# Tuning a minibinder against Wag31

The target is the cell wall synthesis protein Wag31 from Saccharomonospora.

Target sequence: MSFTAEDIREIHFDNAPLGRRGYAKAEVDAFVTRIAETLEGEDDLTAAEVHHVQFGRPLLGRRGYDEQQVDEFLDAVEEQLANSNPLGRVPTRTRVHES

Starting binder sequence: GPIELSEEEVSELADVLMARVRRENPEEVRRGGSLLSDEDLRYMRRHVEEVVREAAEAGNLDEDAMAEEAGFVILRYFRRAIRRAARAAQ

Backbone model:
């Protein structure tokens, strides 16, 4: 445990390294705000929505956020939301069930 | 202006893009292919179809550009699954 809404609102991501696309900052920032609002009871993001969210690439000439930092943060948020609402878990997902 | 595509045409273009990205990235497919759930695969396809719809809305169905955007979606699913599995093994 885990993020509070304040932790979420203060989160920092580095710019993507040169040669990497990164995630569009405005899109990540908007989603981070929704996470904070969900933890405050003002929004209703589920673990599945966090798992599947997509971000566009930055506009030409702009740097995006580092993809790995954002993804690691989102994985942690997903786990927190799944633990707070067990019905929101995705019970059919397994590492090897596709086999 | 925007290009109108039927659902069938969107699905066919998504198939082309998915096949191309997999062909161009065999290492990620080999490492991550068994780590994606059925739900991951359904959402991944849905997102690739959105790449096609967005390109059509923009009036530009350049396959190289669409493959780049689809690759961004597809490889993210594979890389996240690979990273999660590696962290779980620590």
């Amino acid at each position: 445990m885990s993020f509070t809404a304040e932790d979420i609102r203060e989160i920092h991501f580095d710019n993507a390294p040169l040669g990497r696309r990164g995630y569009a900052k405005a899109e990540v920032d908007a989603f981070v705000t929704r996470i904070a609002e969900t933890l405050e009871g003002e929004d209703d993001l589920t673990a599945a929505e966090v798992h599947h969210v997509q971000f566009g690439r930055p506009l030409l000439g702009r740097r995006g956020y580092d993809e790995q930092q954002v993804d690691e943060f989102l994985d942690a948020v997903e786990e927190q939301l799944a633990n707070s609402n067990p019905l929101g878990r995705v019970p059919t997902r397994t590492r090897v069930h596709e086999s | 202006g925007p290009i109108e595509l039927s659902e069938e045409e969107v699905s066919e273009l998504a198939d082309v893009l998915m096949a191309r990205v997999r062909r161009e990235n065999p290492e990620e497919v080999r490492r991550g292919g068994s780590l994606l759930s059925d739900e991951d695969l359904r959402y991944m396809r849905r997102h690739v179809e959105e790449v096609v719809r967005e390109a059509a809305e923009a009036g530009n169905l350049d396959e190289d550009a669409m493959a780049e955007e689809a690759g961004f979606v597809i490889l993210r699913y594979f890389r996240r699954a690979i990273r999660r599995a590696a962290r779980a093994a620590q």

All structures and outcomes described here are computed predictions, untested by experiment.

## The edge of helix 3 and the site around target Arg57

What does the binder mutation p.Asp38Lys do, given that Asp38 in helix 3 has no lasting contact with the target?

Result: The predicted effect is neutral. Lys38 finds no steady partner either, which probably explains why the charge reversal is tolerated, although binder Glu68 now rests against target Arg21. The template, meaning the best design so far and the basis of each comparison, remains the starting sequence.

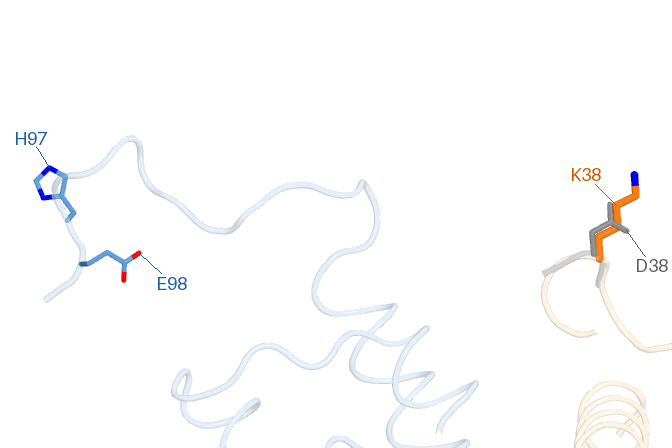
The p.Asp38Lys site, with the old side chain in gray, the new one in orange, and target His97 and Glu98 in blue. In every panel, a dashed line is a polar contact in that particular model; only those that persist from model to model count as bonds in the text.

Binder Phe72 in helix 4 lies against target Arg21 and Tyr23. What happens when p.Phe72Asp exchanges its ring for a short acid?

Result: The design is predicted to bind better and becomes the template. Asp72 forms a salt bridge with target Arg57, while binder Glu69 loses its own bridge to that residue. With target arginines nearby, a negative charge seems to suit this spot more than an aromatic ring does.

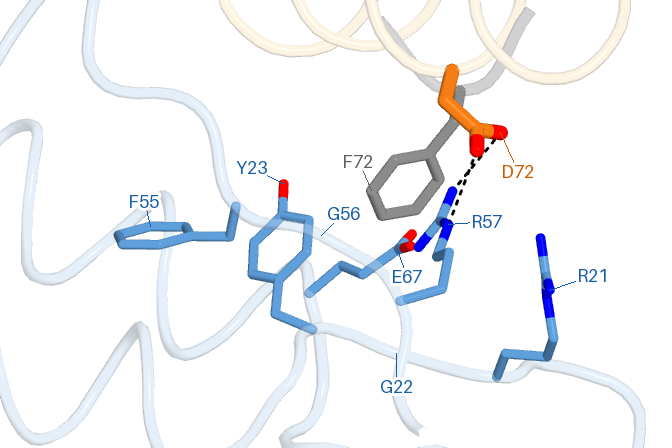
The p.Phe72Asp mutation among target Arg21, Tyr23, Phe55, Arg57 and Glu67.

## The helix 3 and helix 4 contact faces

Binder Asp40 hydrogen-bonds to target His51. In helix 4, Arg83 lies against target Glu72 in a salt bridge, and Arg87 grazes target Asp75 and Glu79. How does p.Asp40Glu/p.Arg83Tyr/p.Arg87Gly fare?

Result: It comes out far behind in the prediction. Glu40 still bonds to target His51 and leans on it, and binder Asp72 settles against target Arg57, but Tyr83 touches target Glu72 without pairing charges. Removing positive charge beside an acidic surface may be costly, and glycine may loosen the helix.

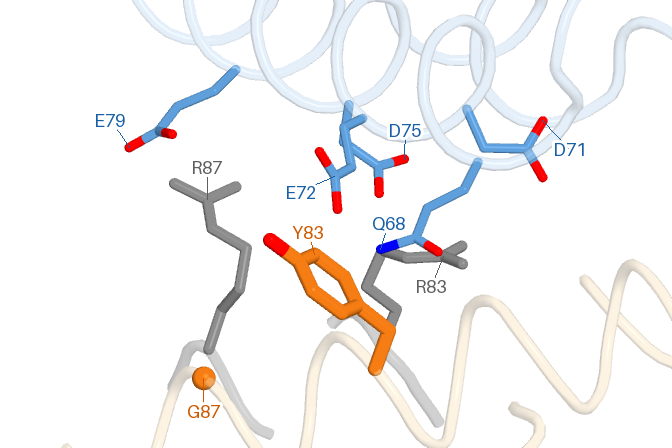
The p.Arg83Tyr and p.Arg87Gly sites with target Asp71, Glu72, Asp75 and Glu79.

What follows from p.Arg22Tyr/p.Tyr43Phe/p.Asp72Phe? In the template, Arg22 in helix 1 has no steady target partner, Tyr43 in helix 3 rests on target His52, and Asp72 pairs with target Arg57.

Result: This combination is computed to be strongly unfavorable. Phe43 keeps the His52 contact, Phe72 lies against target Tyr23 and Glu67, and binder Glu69 regains its bridge to Arg57. Undoing the earlier gain at position 72 probably contributes, though the other mutations may share the cost.

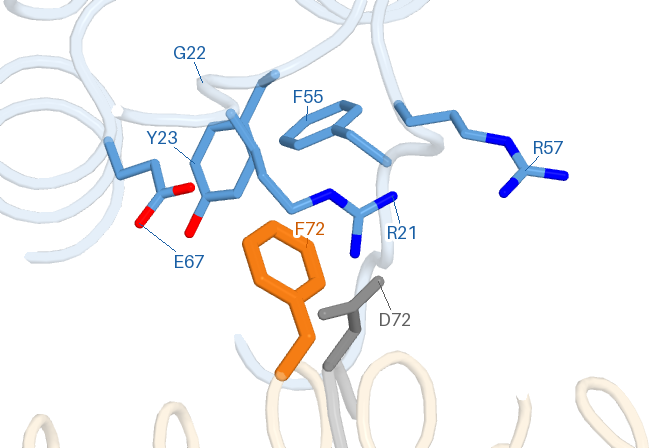
The p.Asp72Phe mutation with target Arg21, Tyr23, Arg57 and Glu67.

Binder Arg79 in helix 4 hydrogen-bonds to target Tyr23 and forms salt bridges with target Glu67 and Asp71. What if p.Leu36His/p.Asp72Gln/p.Arg79Tyr replaces it, along with the Arg57 partner Asp72 and the unengaged loop residue Leu36?

Result: The design is far inferior by the score. Neither His36 nor Tyr79 holds on to the target, and Gln72 only brushes target Arg21 and Arg57. Binder Glu69 bridges to Arg57 again, but apparently cannot make up for the charge pairs lost at 72 and 79.

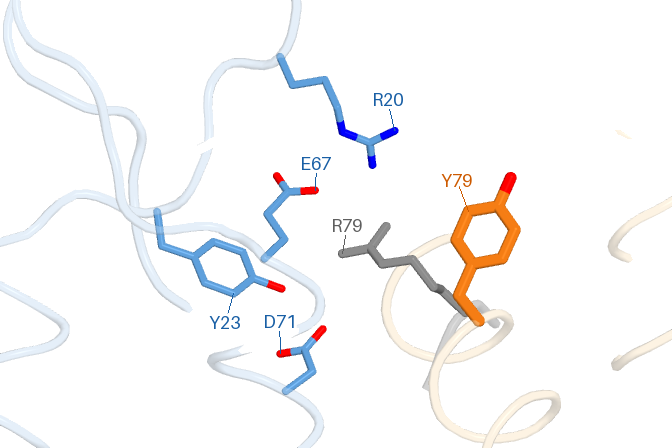
The p.Arg79Tyr site with target Arg20, Tyr23, Glu67 and Asp71.

In the current template, Asp38 forms a salt bridge with target Arg95, Asp40 bonds to target His51, and Asp72 pairs with target Arg57. What is the effect of p.Asp38Lys/p.Asp40Lys/p.Asp72Glu?

Result: The predicted effect is strongly negative, and the binder cannot be placed reliably, so its new contacts are unknown. Lys38 is tolerated in the starting design, but here it removes a charge pair, and a second lysine may leave helix 3 too positive. The longer acid at 72 could also matter.

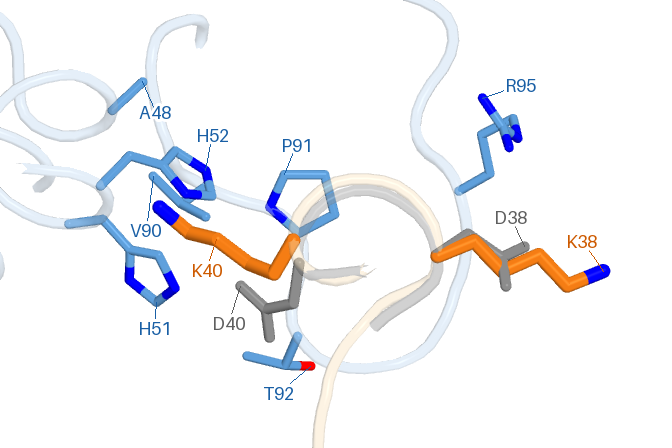
The p.Asp40Lys and p.Asp38Lys mutations overlaid on the template's pose, near target His51, His52 and Arg95.

Binder Arg76 in helix 4 lies against target Tyr23 and hydrogen-bonds to it, Tyr43 touches target His52, and the loop residue Asn60 has no steady partner. How does p.Tyr43Phe/p.Asn60Asp/p.Arg76Thr compare?

Result: It comes out ahead in the prediction, and all three mutations pass into the new template. Phe43 stays on target His52, Asp60 remains unengaged, and Thr76 only skims target Tyr23, Gln54 and Arg57. The binder shifts, bringing its Glu39 against target His52, its Asp72 against Arg57 and its Tyr77 against Gln54. Tyr77 no longer rests on His52, and binder Arg80 gives up the target's His51 backbone and Asp75. A smaller residue at 76 may allow a better overall seating, but no mutation can be credited alone.

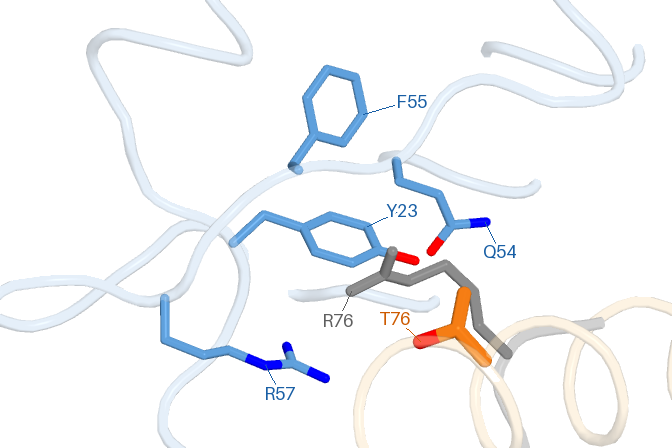
The p.Arg76Thr mutation with target Tyr23, Gln54, Phe55 and Arg57.

## Around target His52, Gln54 and the acidic helix

Binder His47 in helix 3 bonds to the backbone of target His52 and leans on target Gln54. In helix 4, Val73 grazes that glutamine and Arg87 is now unengaged. What does p.His47Gln/p.Val73Gln/p.Arg87His do?

Result: The design is predicted to bind worse. Gln47 keeps the backbone bond, and both new glutamines touch and hydrogen-bond to target Gln54, Gln73 through its backbone. His87 stays free. Binder Thr76 moves against Gln54, Tyr77 trades that residue for target His52, and Asp72 sits less snugly on target Arg57. The added polar bonds may not repay this rearrangement and the cost of shedding water.

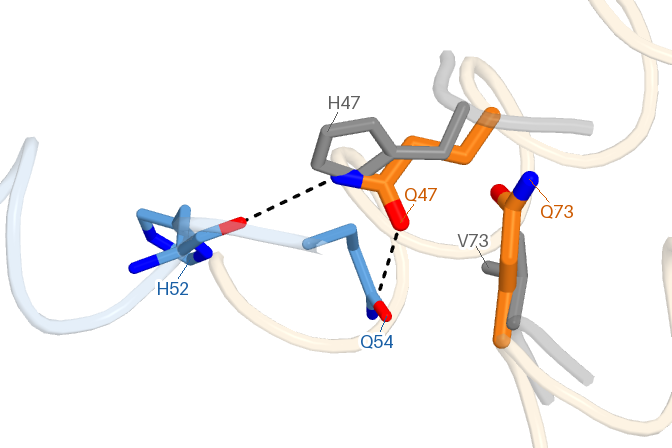
The p.His47Gln and p.Val73Gln mutations beside target His52 and Gln54.

What happens to helix 4 with p.Tyr77Leu/p.Arg80Tyr/p.Arg83Ala? Binder Tyr77 bonds to target His52 and rests on Gln54. Arg80 bonds to target Tyr23 and the Val53 backbone and pairs with Asp71, while Arg83 bonds to the backbone of target Asp71 and pairs with Asp75.

Result: The change is computed to be highly unfavorable, and no dependable bound arrangement emerges. It probably dismantles too much of the polar network, including the charges facing the target's acidic helix.

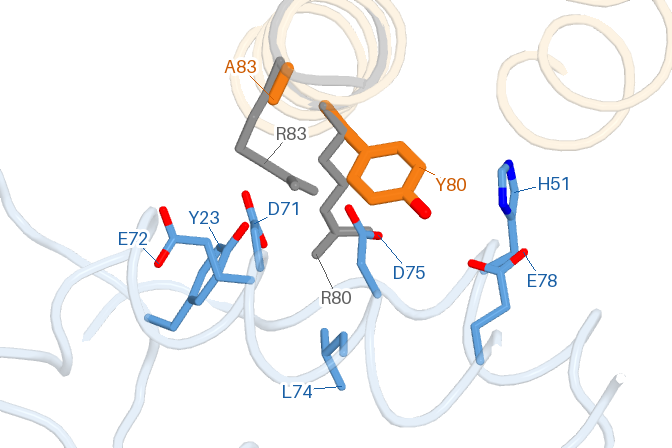
The p.Arg80Tyr and p.Arg83Ala mutations overlaid on the template's pose, with target Tyr23, Asp71 and Asp75.

Binder Glu39, Phe43 and Tyr77 all meet target His52, the glutamate and tyrosine through hydrogen bonds. How does p.Glu39Ser/p.Phe43Leu/p.Tyr77Asn fare?

Result: By the score it is far inferior, and its position on the target is uncertain. Every replacement is smaller, so the binder may no longer enclose the histidine.

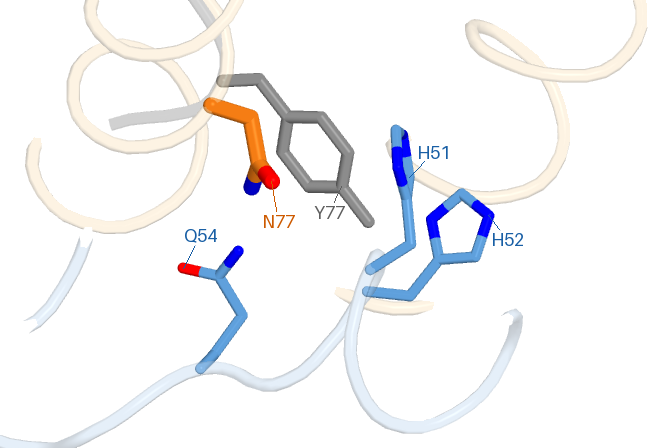
The p.Tyr77Asn mutation overlaid on the template's pose, with target His51, His52 and Gln54.

Binder Arg87, near the end of helix 4, has no lasting target contact. What does p.Arg87Lys do?

Result: The design comes out about level in the prediction, and the template keeps Arg87. Lys87 is equally unengaged, as might be expected when the charge is preserved at the rim of an interface.

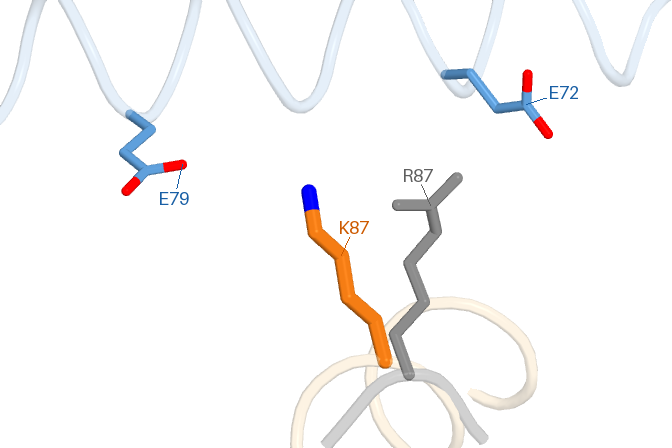
The p.Arg87Lys site with target Glu72 and Glu79.

Binder Arg84 in helix 4 touches and hydrogen-bonds to target His51 and pairs with target Asp75. What if p.Asp72Gln/p.Arg80Ile/p.Arg84Ser changes it together with Asp72 and Arg80, the partners of target Arg57 and Asp71?

Result: Binding is predicted to be much worse, with no trustworthy model of the complex. None of the replacements can form a salt bridge, so a loss of charge matching along helix 4 is the likely cause.

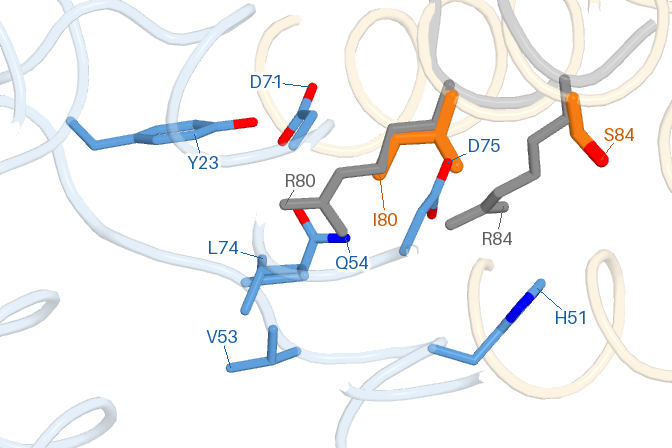
The p.Arg80Ile and p.Arg84Ser mutations overlaid on the template's pose, with target Tyr23, His51, Asp71 and Asp75.

How does p.Phe43Glu/p.Glu68Asp/p.Arg87Lys compare, given that binder Phe43 rests on target His52, Glu68 in helix 4 pairs with target Arg21, and Arg87 is free?

Result: It falls far behind in the prediction, and its contacts cannot be assigned. Since Lys87 alone is neutral, suspicion falls on the other mutations. Glu43 puts a charge in place of a ring beside the binder's own acids, and Asp68 may be too short to reach target Arg21.

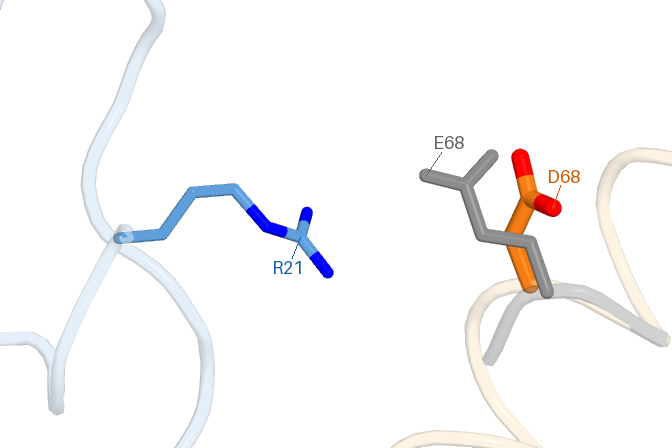
The p.Glu68Asp mutation overlaid on the template's pose, beside target Arg21.

Binder Phe43 touches target His52, Arg84 links target His51 and Asp75, and Arg87 has no partner. What follows from p.Phe43Val/p.Arg84Ala/p.Arg87Lys?

Result: The predicted effect is negative. Val43 still touches His52 and Lys87 gains a salt bridge with target Glu79, but Ala84 makes no steady contact and binder Tyr77 lifts off target Gln54. The new bridge at the rim apparently does not compensate for trimming the more central side chains.

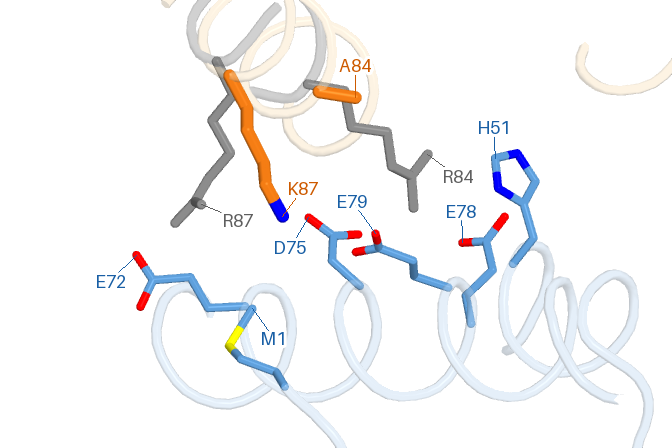
The p.Arg84Ala and p.Arg87Lys sites with target His51, Asp75, Glu78 and Glu79.

## The partners of target His51, His52 and Tyr23

Binder Glu39 and Asp40 hydrogen-bond to target His52 and His51 respectively, and Glu68 pairs with target Arg21. What does p.Glu39Ala/p.Asp40Glu/p.Glu68Tyr do?

Result: It is computed to be very unfavorable, and the binder finds no convincing placement. Alanine cannot supply the side-chain hydrogen bond, nor tyrosine the salt bridge. Either loss could contribute, as could the extra length at 40.

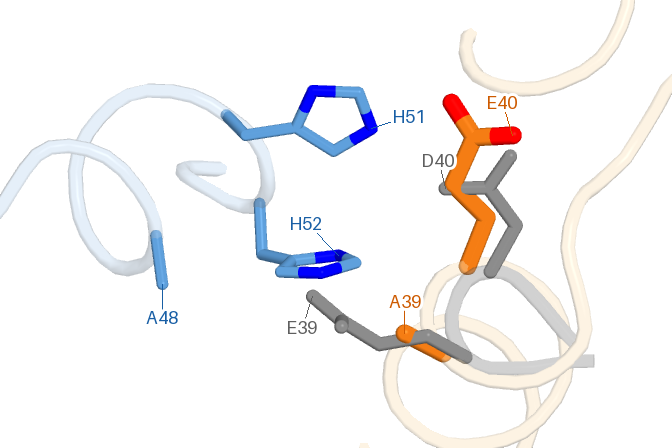
The p.Asp40Glu and p.Glu39Ala mutations overlaid on the template's pose, with target Ala48, His51 and His52.

Binder Glu39 in helix 3 both lies against target His52 and hydrogen-bonds to it. What happens with p.Glu39Leu alone?

Result: The design is inferior by the score. Leu39 makes only glancing contact with the histidine. This suggests that the position needs a polar group able to bond to the ring, which hydrophobic bulk does not replace.

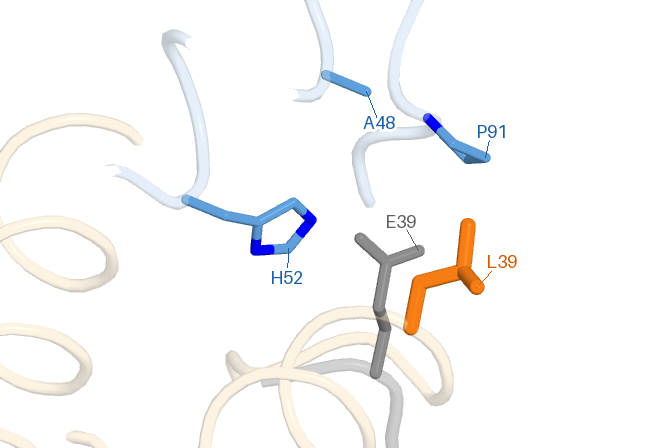
The p.Glu39Leu site with target Ala48, His52 and Pro91.

Binder Tyr77 hydrogen-bonds to target His52 while resting on target Gln54. How does p.Tyr77Leu fare on its own?

Result: It is predicted to bind far worse. Leu77 hardly reaches either residue. Binder Glu39 and His47 also lose their hydrogen bonds to His52, and Asp72 loosens against target Arg57, although binder Asp40 now bonds to His52 and Phe43 meets Gln54. The tyrosine seems to organize the surrounding contacts, and its loss could by itself account for the result of the earlier design containing Leu77.

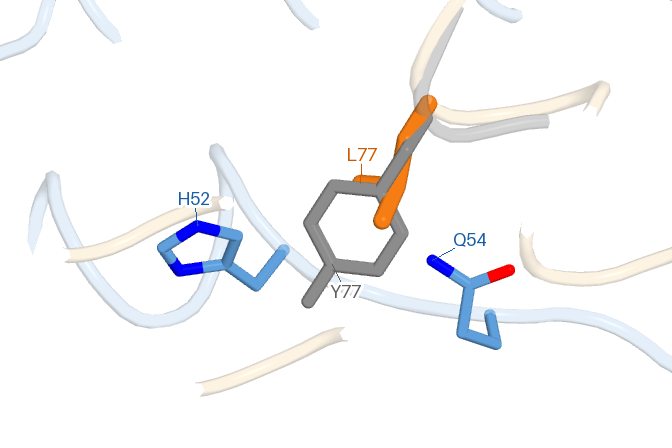
The p.Tyr77Leu site with target His52 and Gln54, the template binder overlaid on the new pose.

Binder Thr76 only skims target Tyr23, Gln54 and Arg57. What is the effect of p.Thr76Asn?

Result: The design comes out behind in the prediction, even though Asn76 gains hydrogen bonds to target Tyr23 and Gln54. The contacts do not explain this. One possibility is that burying the amide costs more than its bonds return.

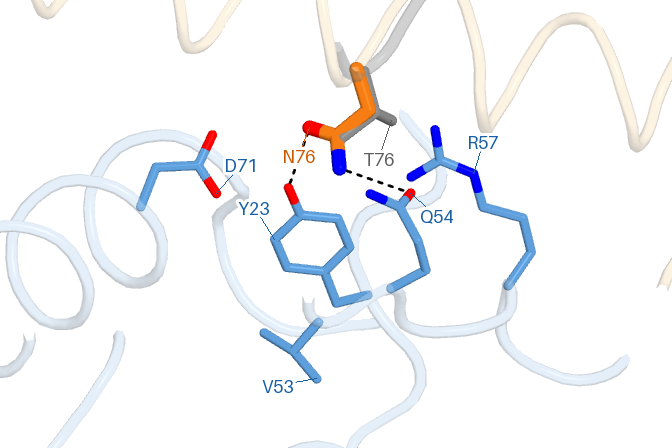
The p.Thr76Asn mutation among target Tyr23, Val53, Gln54, Arg57 and Asp71.

Binder Arg84 spans target His51 and Asp75. What does p.Arg84His do?

Result: The mutation is computed to be unfavorable. His84 hydrogen-bonds to Asp75 but loses the salt bridge and the hold on His51. Histidine is shorter and mostly uncharged, so both reach and charge probably count here.

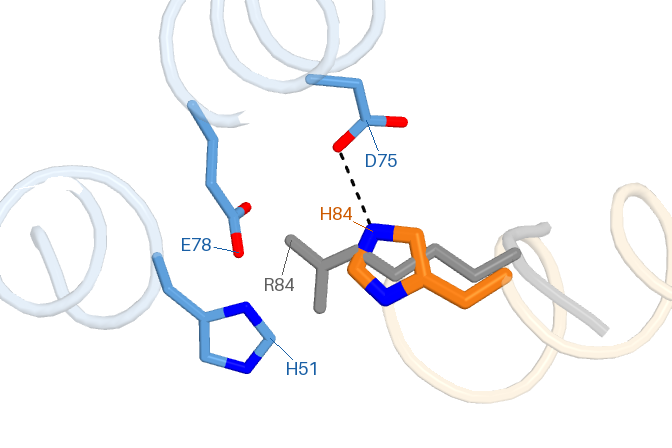
The p.Arg84His site with target His51, Asp75 and Glu78.

## The whole interface

The best design carries p.Tyr43Phe/p.Asn60Asp/p.Phe72Asp/p.Arg76Thr. It is predicted to bind far better than the starting binder, and its interface is modelled with confidence.

Best binder sequence: GPIELSEEEVSELADVLMARVRRENPEEVRRGGSLLSDEDLRFMRRHVEEVVREAAEAGDLDEDAMAEEAGDVILTYFRRAIRRAARAAQ

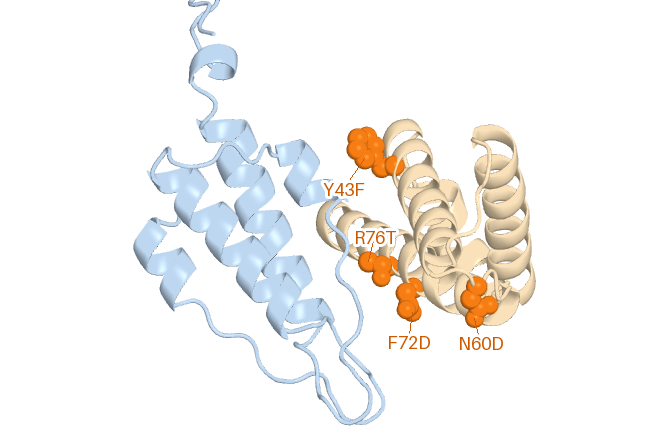
The whole final complex, with the target in pale blue, the binder in pale orange, and side chains that differ from the start as orange spheres.

The predictions favor a binder that surrounds target His51, His52 and Gln54 with rings and hydrogen-bonding groups. Single mutations support tyrosine at binder position 77 most strongly, and glutamate at 39 as well. Binder Asp40, Phe43 and His47 complete this patch, though the evidence for them comes from combined mutations.

Along helix 4, the predictions favor matched charges. Binder Glu68 and Asp72 face target Arg21 and Arg57, with the benefit of Asp72 shown by a single mutation. Arginines at binder positions 79, 80, 83 and 84 meet target Glu67, Asp71 and Asp75, although Arg79 also lies close to the like charges of target Arg20 and Arg57. Threonine is preferred to asparagine at binder position 76, while 87 accepts either arginine or lysine.

The predictions argue against shrinking the side chains around target His52, removing the paired charges of helix 4, and treating an extra hydrogen bond as a gain in itself.